Target, a 2'-5' RNA ligase from Propionibacterium sp. oral taxon 192: MNWPGHGVLQIGVAPLEDWVRERNRFYDPGFVSKDPGFHHAHITVLAPLHEWNLGAISAIAQRTPPFDIVLNEVDVFRNGIIHLIPTPGAPLRELTRQVWAAHPSVVPNGAPSPTPHLTLDAVSTTVDLASTRRAIAALLPAHHHVFEMQLVWYESGNCHEMHRWRLGGHETMSP

Starting design, an 81-residue minibinder: MKIEDIKLKNVKLEVIEDTPNEFKIKIESDGTTYIVEIDYGNDEPSFALFRTEPGGEEELVQQLTPSELKKFMKRIEEAMK

In silico complex, binder last:
Amino acid sequence: MNWPGHGVLQIGVAPLEDWVRERNRFYDPGFVSKDPGFHHAHITVLAPLHEWNLGAISAIAQRTPPFDIVLNEVDVFRNGIIHLIPTPGAPLRELTRQVWAAHPSVVPNGAPSPTPHLTLDAVSTTVDLASTRRAIAALLPAHHHVFEMQLVWYESGNCHEMHRWRLGGHETMSP
Amino acid sequence: MKIEDIKLKNVKLEVIEDTPNEFKIKIESDGTTYIVEIDYGNDEPSFALFRTEPGGEEELVQQLTPSELKKFMKRIEEAMK
């Protein structure tokens, strides 16, 4: 079964990169990228994207100050996706709101109120919420300074970075 | 319950959703309903298997790997013969 590729606007989370890359390798090696700019551990801002307004995304990035998050709470969605909940969530939800407003045809998962999260694993015969909490404990709490976001292409065998933006622009105005 | 413990008899299969973001198959087997939910709208595709016993509520069996999905679909195909 062929999976159509799509764009994902996302925030990479470096402290968890090795964990997520190895879980991707376990489930489908096609989702391990050869592109060193591609972040496997991430929080999705908006997906799926089949077209993107680069000017709007750039303007949103410029006016969004960098912010800090903590990843410590592990939870599971109804469909068995085990994930971390970033705190505070509000700056992430605001990014999603602004980017979504610029891409009105997108219907993201969790609409109308997508939940910011970082996927860790999936419920199976050998994996559940409790076993995941135990396995990830040494990496938590994970503190992360959010200062950039990236647009990536997700397709098995073809995951790569397309664009990257620094959050916060240069101030050209005097105080 | 484990996916290998599922017994498939008198199987009826229906595609109940087929959109760019999501594909759902309903499988009925002796009054038990299974849903295979395939989600393309996330970053990487995800595959969830749900089960509903007669008179019960829908419960997640597990997320499936691509290999597990392929194997489960073959079991359904054989049960439909």

The binder meets the target with loops and strands. Its loop around residues 42–45 lies against target Trp3, His6, Val8, Phe31 and Tyr154, while the stretch around residues 58–63 faces target Arg78 to Ile81 and Ala122 to Ser124. All structures and binding changes described here are computational predictions, not experimental observations. Each trial mutates the best design so far, called the parent, and is compared with it.

## Trial 1: Asn21Phe + Tyr40His

Binder Asn21 rests on target Pro48 and hydrogen-bonds to the backbone of Val107, while binder Tyr40 lies against target Trp3. The double mutant underperforms badly in silico. Phe21 contacts target Val107 and Ala111 without the hydrogen bond, His40 still meets Trp3, and binder Asp39 loses its bond to target Asn109. The bulkier ring at 21 or the smaller, more polar one at 40 could be responsible.

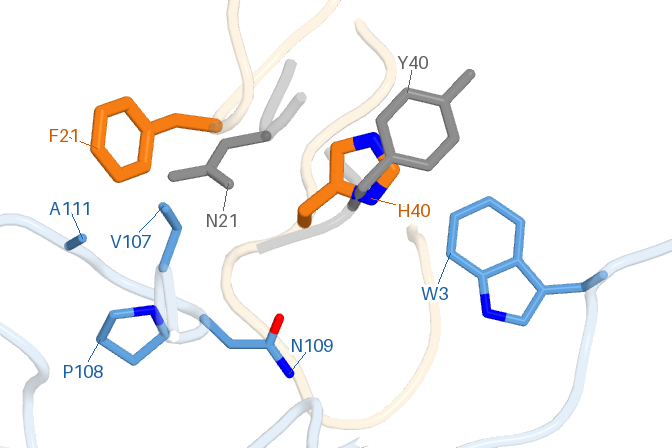
Asn21Phe + Tyr40His near target Trp3, Val107 and Ala111, with the old binder overlaid on the new pose, old side chains gray, new ones orange and target residues blue. Only one of the repeated predictions is pictured each time, with dashes for its possible hydrogen bonds; the text follows the consensus of the predictions, so the two can differ.

## Trial 2: Asp43Lys

Binder Asp43 nestles against target Val8, His42 and Tyr154 and hydrogen-bonds to His42 and Thr44. Lysine is predicted to be severely damaging, and the binder has no reliable placement. A long, positive side chain probably cannot fit where a short one makes close polar contacts.

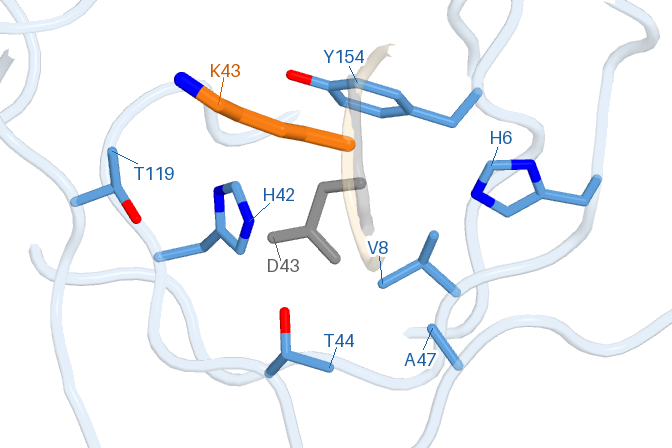
Asp43Lys among target Val8, His42, Thr44 and Tyr154.

## Trial 3: Glu58Asn + Gln63Asn

Binder Glu58 forms a salt bridge with target Arg78. Binder Gln63 hydrogen-bonds to the backbone of target Asn79, lies against Gly80, Ile81 and Ala122, and pairs backbone to backbone with Val123. Predicted affinity is far lower, and the binding geometry becomes uncertain. Both side chains are shortened and one loses its charge, so either may fail to hold its partner.

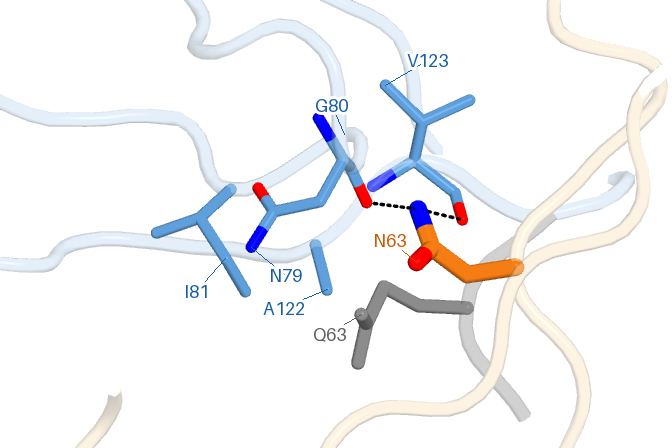
Gln63Asn beside target Asn79, Ile81 and Val123.

## Trial 4: Asp43Leu + Glu44Met

Binder Asp43 bonds to target His42 and Thr44, and its neighbor Glu44 leans on target Phe31. Making both hydrophobic is predicted to destabilize the complex greatly, leaving no trustworthy pose. Leucine cannot make aspartate's side-chain hydrogen bonds, a plausible cause, although methionine may contribute.

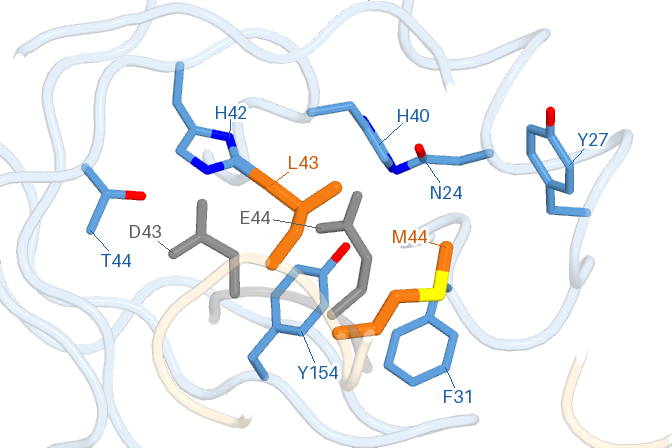
Asp43Leu + Glu44Met near target Phe31, His42, Thr44 and Tyr154.

## Trial 5: Asn42Glu

Binder Asn42 touches and hydrogen-bonds to target Asn109, and its backbone bonds to target His6. The glutamate variant outperforms the parent in silico and takes its place. Glu42 retains the His6 bond but gives up Asn109 and finds no new partner, so the contacts do not explain the gain.

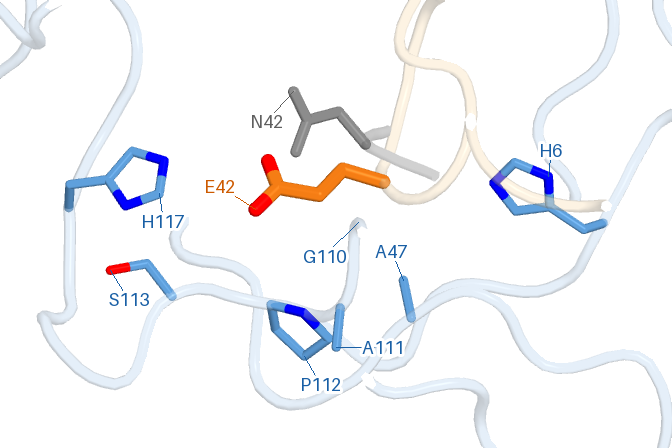
Asn42Glu with target His6, Ala47 and His117.

## Trial 6: Asn21Ser

Binder Asn21 still contacts target Pro48 and the Val107 backbone. Serine is predicted to be tolerated, with no clear gain, so the parent stays. Ser21 only grazes target Val107 and Asn109, suggesting that the asparagine's contacts contribute little.

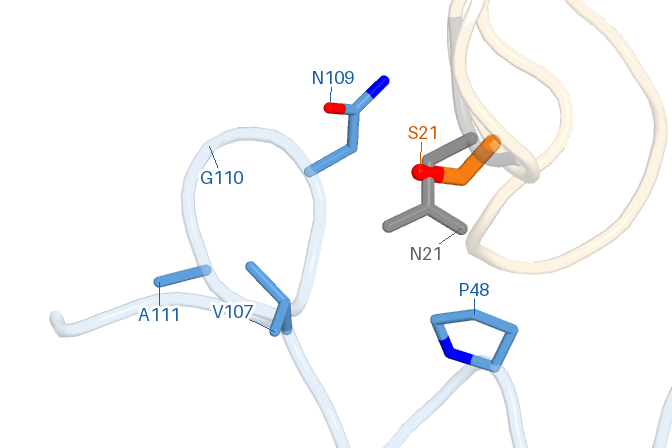
Asn21Ser near target Pro48, Val107 and Asn109.

## Trial 7: Glu44Pro

Binder Glu44 sits in the loop against target Phe31. Proline is predicted to stabilize the complex and is carried forward. Pro44 contacts target Asn24 as well as Phe31, and its neighbors change partners. Binder Glu42 trades its His6 bond for hydrogen bonds to target His117 and Thr119, while binder Asp43 bonds to target His6 instead of His42. Proline restricts the backbone, so it may hold the loop in a favorable shape while offering Phe31 a nonpolar ring.

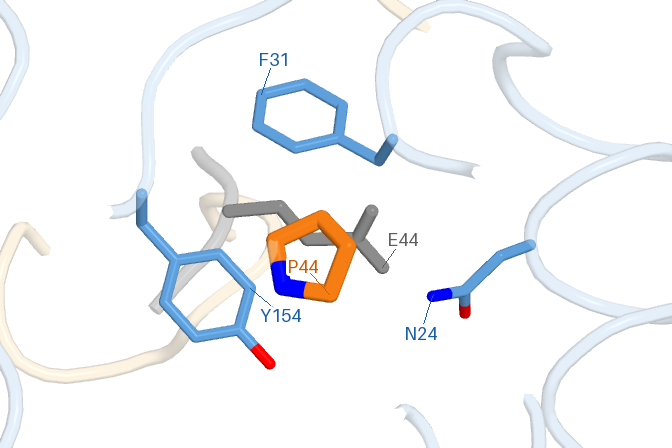
Glu44Pro beside target Asn24, Phe31 and Tyr154.

## Trial 8: Asn21Lys

In the new parent, binder Asn21 touches target Val107 and bonds to its backbone. With lysine, predicted affinity is essentially unchanged, and the mutation is not kept. Lys21 lies against target Val106 instead, while binder Lys2 and Gln62 lose contact with target Thr125 and Ser124. These interactions appear dispensable.

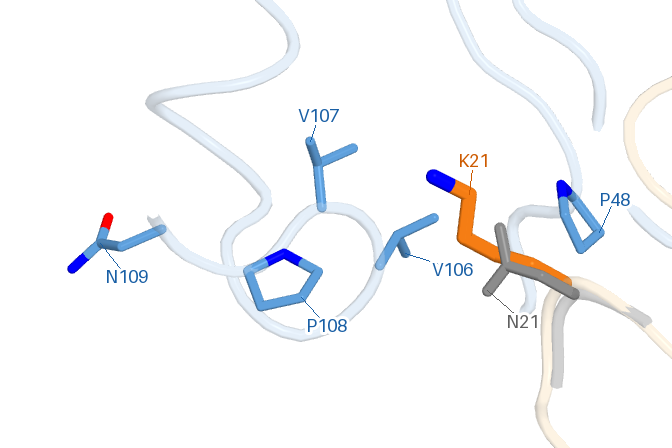
Asn21Lys near target Val106 and Val107.

## Trial 9: Glu37Asp + Asp43Asn

Binder Glu37 now only brushes target Asn79. Binder Asp43 hydrogen-bonds to target His6 and sits against it, Val8 and Tyr154. The pair is predicted to be advantageous and becomes the parent.

Asp37 has no persistent target contact, while Asn43 keeps the His6 bond and the packing against Val8 and Tyr154. Binder Asn21, Tyr40 and Pro44 gain contacts with target Pro48, His6 and Tyr154, respectively. Asparagine preserves aspartate's size and polarity without its charge, which may suit these partly hydrophobic surroundings, but neither mutation is tested alone.

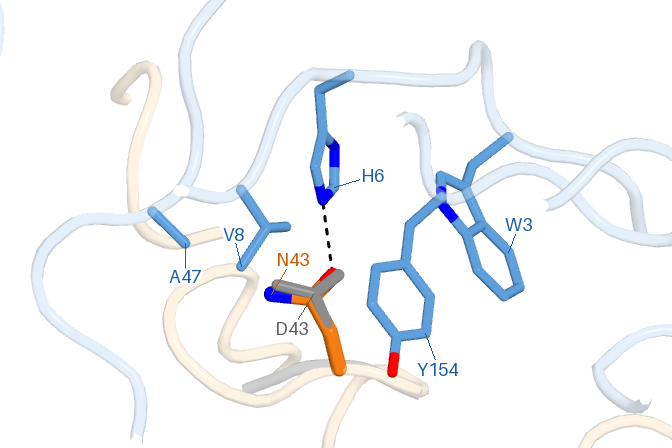
Asp43Asn among target His6, Val8 and Tyr154.

## Trial 10: Gln63Lys

Binder Gln63 bonds to the backbones of target Asn79 and Val123 and fits against Gly80, Ile81 and Ala122. Lysine underperforms by a wide margin in silico. It keeps the Asn79 bond but loses both the Ile81 contact and the Val123 pairing, and the contacts gained in trial 9 disappear. A longer, charged side chain probably fits poorly here and shifts the binder.

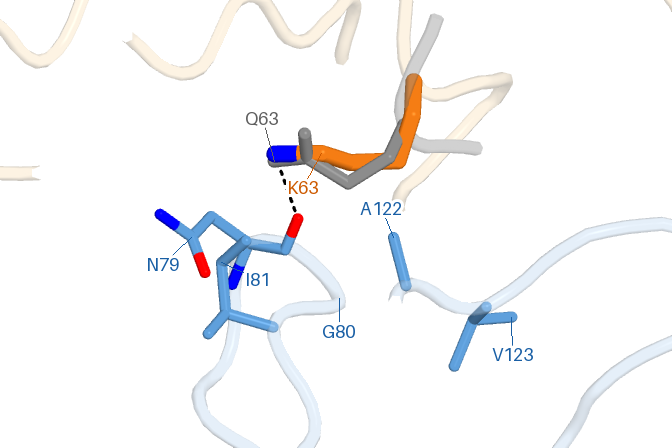
Gln63Lys with target Asn79, Ile81, Ala122 and Val123.

## Trial 11: Pro45Trp + Gln63Met

Binder Pro45 contacts target Trp3 and Phe31, while binder Gln63 bonds to target Asn79 and Val123. Together, the mutations are predicted to be highly damaging. Trp45 meets Trp3 but not Phe31, and binder Asn43 loses target Val8. Met63 preserves the packing and Val123 pairing but lacks the amide that bonds to Asn79. Either a distorted loop or that missing bond could explain the loss.

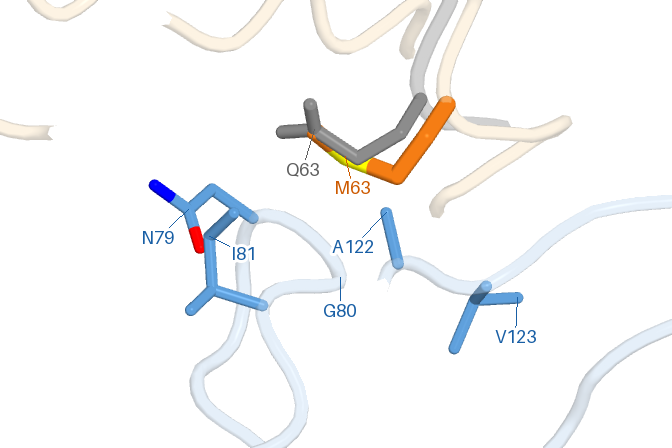
Gln63Met with target Asn79, Gly80, Ile81 and Val123.

## Trial 12: Asn21Lys

In the current parent, binder Asn21 contacts only target Pro48. Lysine performs about as well in silico and is not adopted. It also rests on Pro48, a contact that seems not to require an amide.

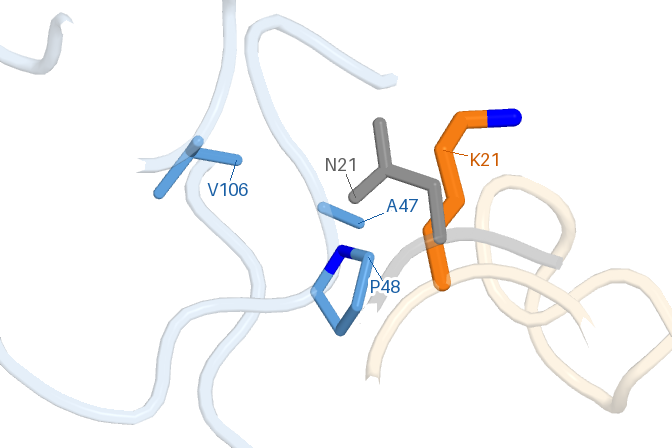
Asn21Lys near target Pro48 and Val106.

## Trial 13: Asn21Arg

Arginine now replaces binder Asn21 beside target Pro48. The change is predicted to be neutral, so asparagine remains. Arg21 maintains that contact and adds none, consistent with a peripheral position where the charge can stay in water.

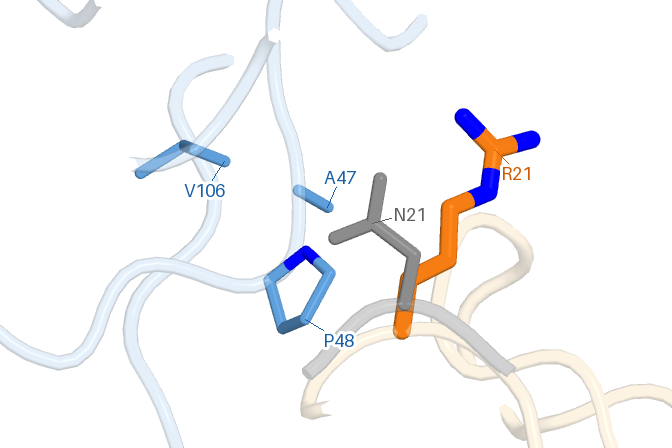
Asn21Arg near target Ala47, Pro48 and Val106.

## Trial 14: Ser46Glu + Glu58Gln

Binder Ser46 touches target Ile81, and binder Glu58 holds target Arg78 through a salt bridge and a backbone hydrogen bond. Predicted affinity is much lower for the double mutant. Glu46 still meets Ile81, but Gln58 scarcely reaches Arg78, and binder Pro44 loses target Asn24 and Tyr154. Losing the salt bridge is a plausible cause, as in trial 3, but so is placing a charge against hydrophobic Ile81.

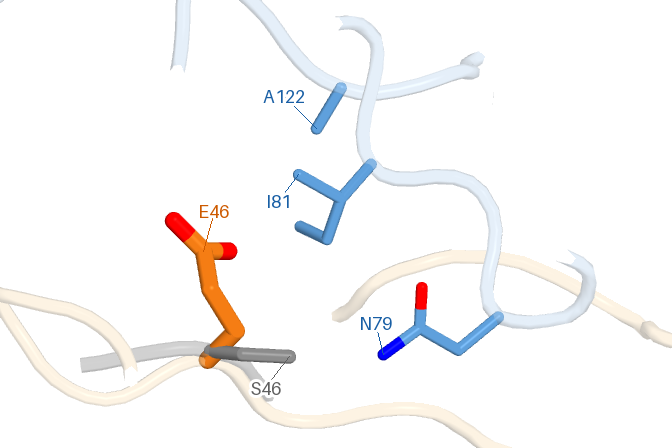
Ser46Glu near target Asn79, Ile81 and Ala122.

## Trial 15: Ala48Asp

Binder Ala48 lies on a strand, in faint contact with target Asn79. Aspartate is predicted to destabilize the complex severely, and no dependable pose emerges. So light a contact does not explain this, though the site may lack room or water for a carboxylate, and aspartate is generally unfavorable in strands.

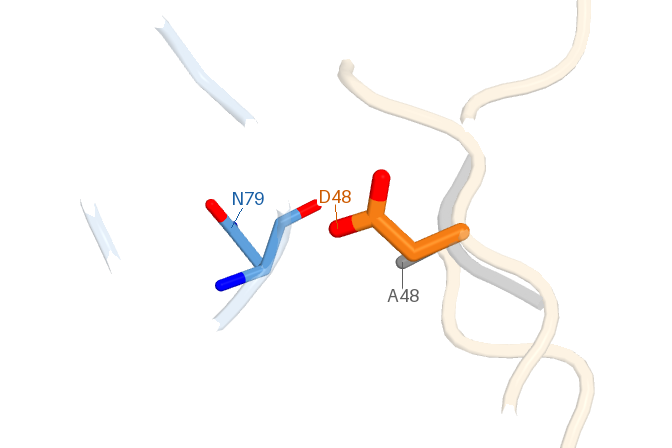
Ala48Asp beside target Asn79, with the variant overlaid on the earlier design's pose.

## Trial 16: Lys2Glu

Binder Lys2 makes only slight contact with target Thr125. Reversing its charge is predicted to be tolerated without clear benefit, and the parent stays. Glu2 settles against Thr125, suggesting that charge matters little at this edge.

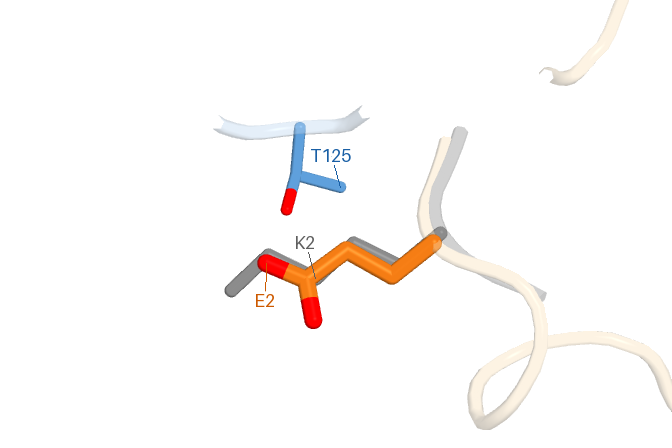
Lys2Glu beside target Thr125.

## The resulting design

The best design is the one from trial 9, carrying Glu37Asp + Asn42Glu + Asp43Asn + Glu44Pro. It far outperforms the starting design in silico, and its interface is predicted with confidence.

Its sequence: MKIEDIKLKNVKLEVIEDTPNEFKIKIESDGTTYIVDIDYGENPPSFALFRTEPGGEEELVQQLTPSELKKFMKRIEEAMK

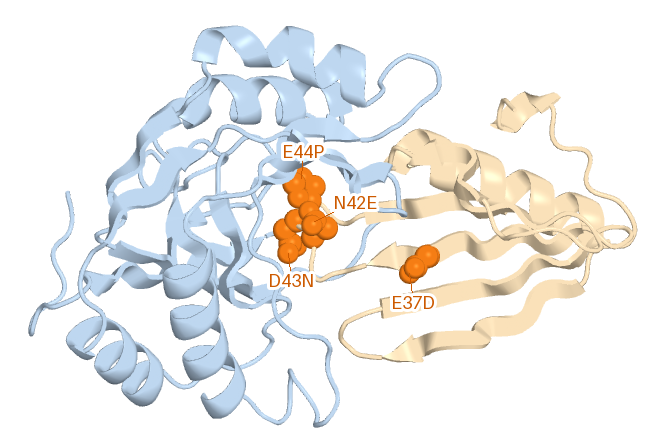
The whole final complex, with the target pale blue, the binder pale orange and side chains that differ from the start as orange spheres.

## What this target wants from a binder

The predictions favor two anchoring regions. In the binder's 42–45 loop, they favor glutamate at 42, within hydrogen-bonding reach of target His117 and Thr119, and a short polar residue at 43 that bonds to His6 beside Val8 and Tyr154. Proline at 44 suits target Phe31. The best design also retains Pro45 and Tyr40 against target Trp3, though both are changed only in pairs.

In the second region, the predictions favor binder Gln63, which combines an amide bond to the target Asn79 backbone with packing against Ile81 and backbone pairing with Val123. An acidic residue at 58 opposite target Arg78 also looks worth keeping, although no trial isolates it. Binder Ser46 and Ala48 are safest left small and uncharged.

The clearest mutations to avoid are lysine at binder positions 43 or 63 and aspartate at 48. Leucine at 43, tryptophan at 45, and asparagine or methionine at 63 are suspect on evidence from paired mutations. Binder positions 2 and 21 accept the polar and charged replacements tried, but with no predicted gain.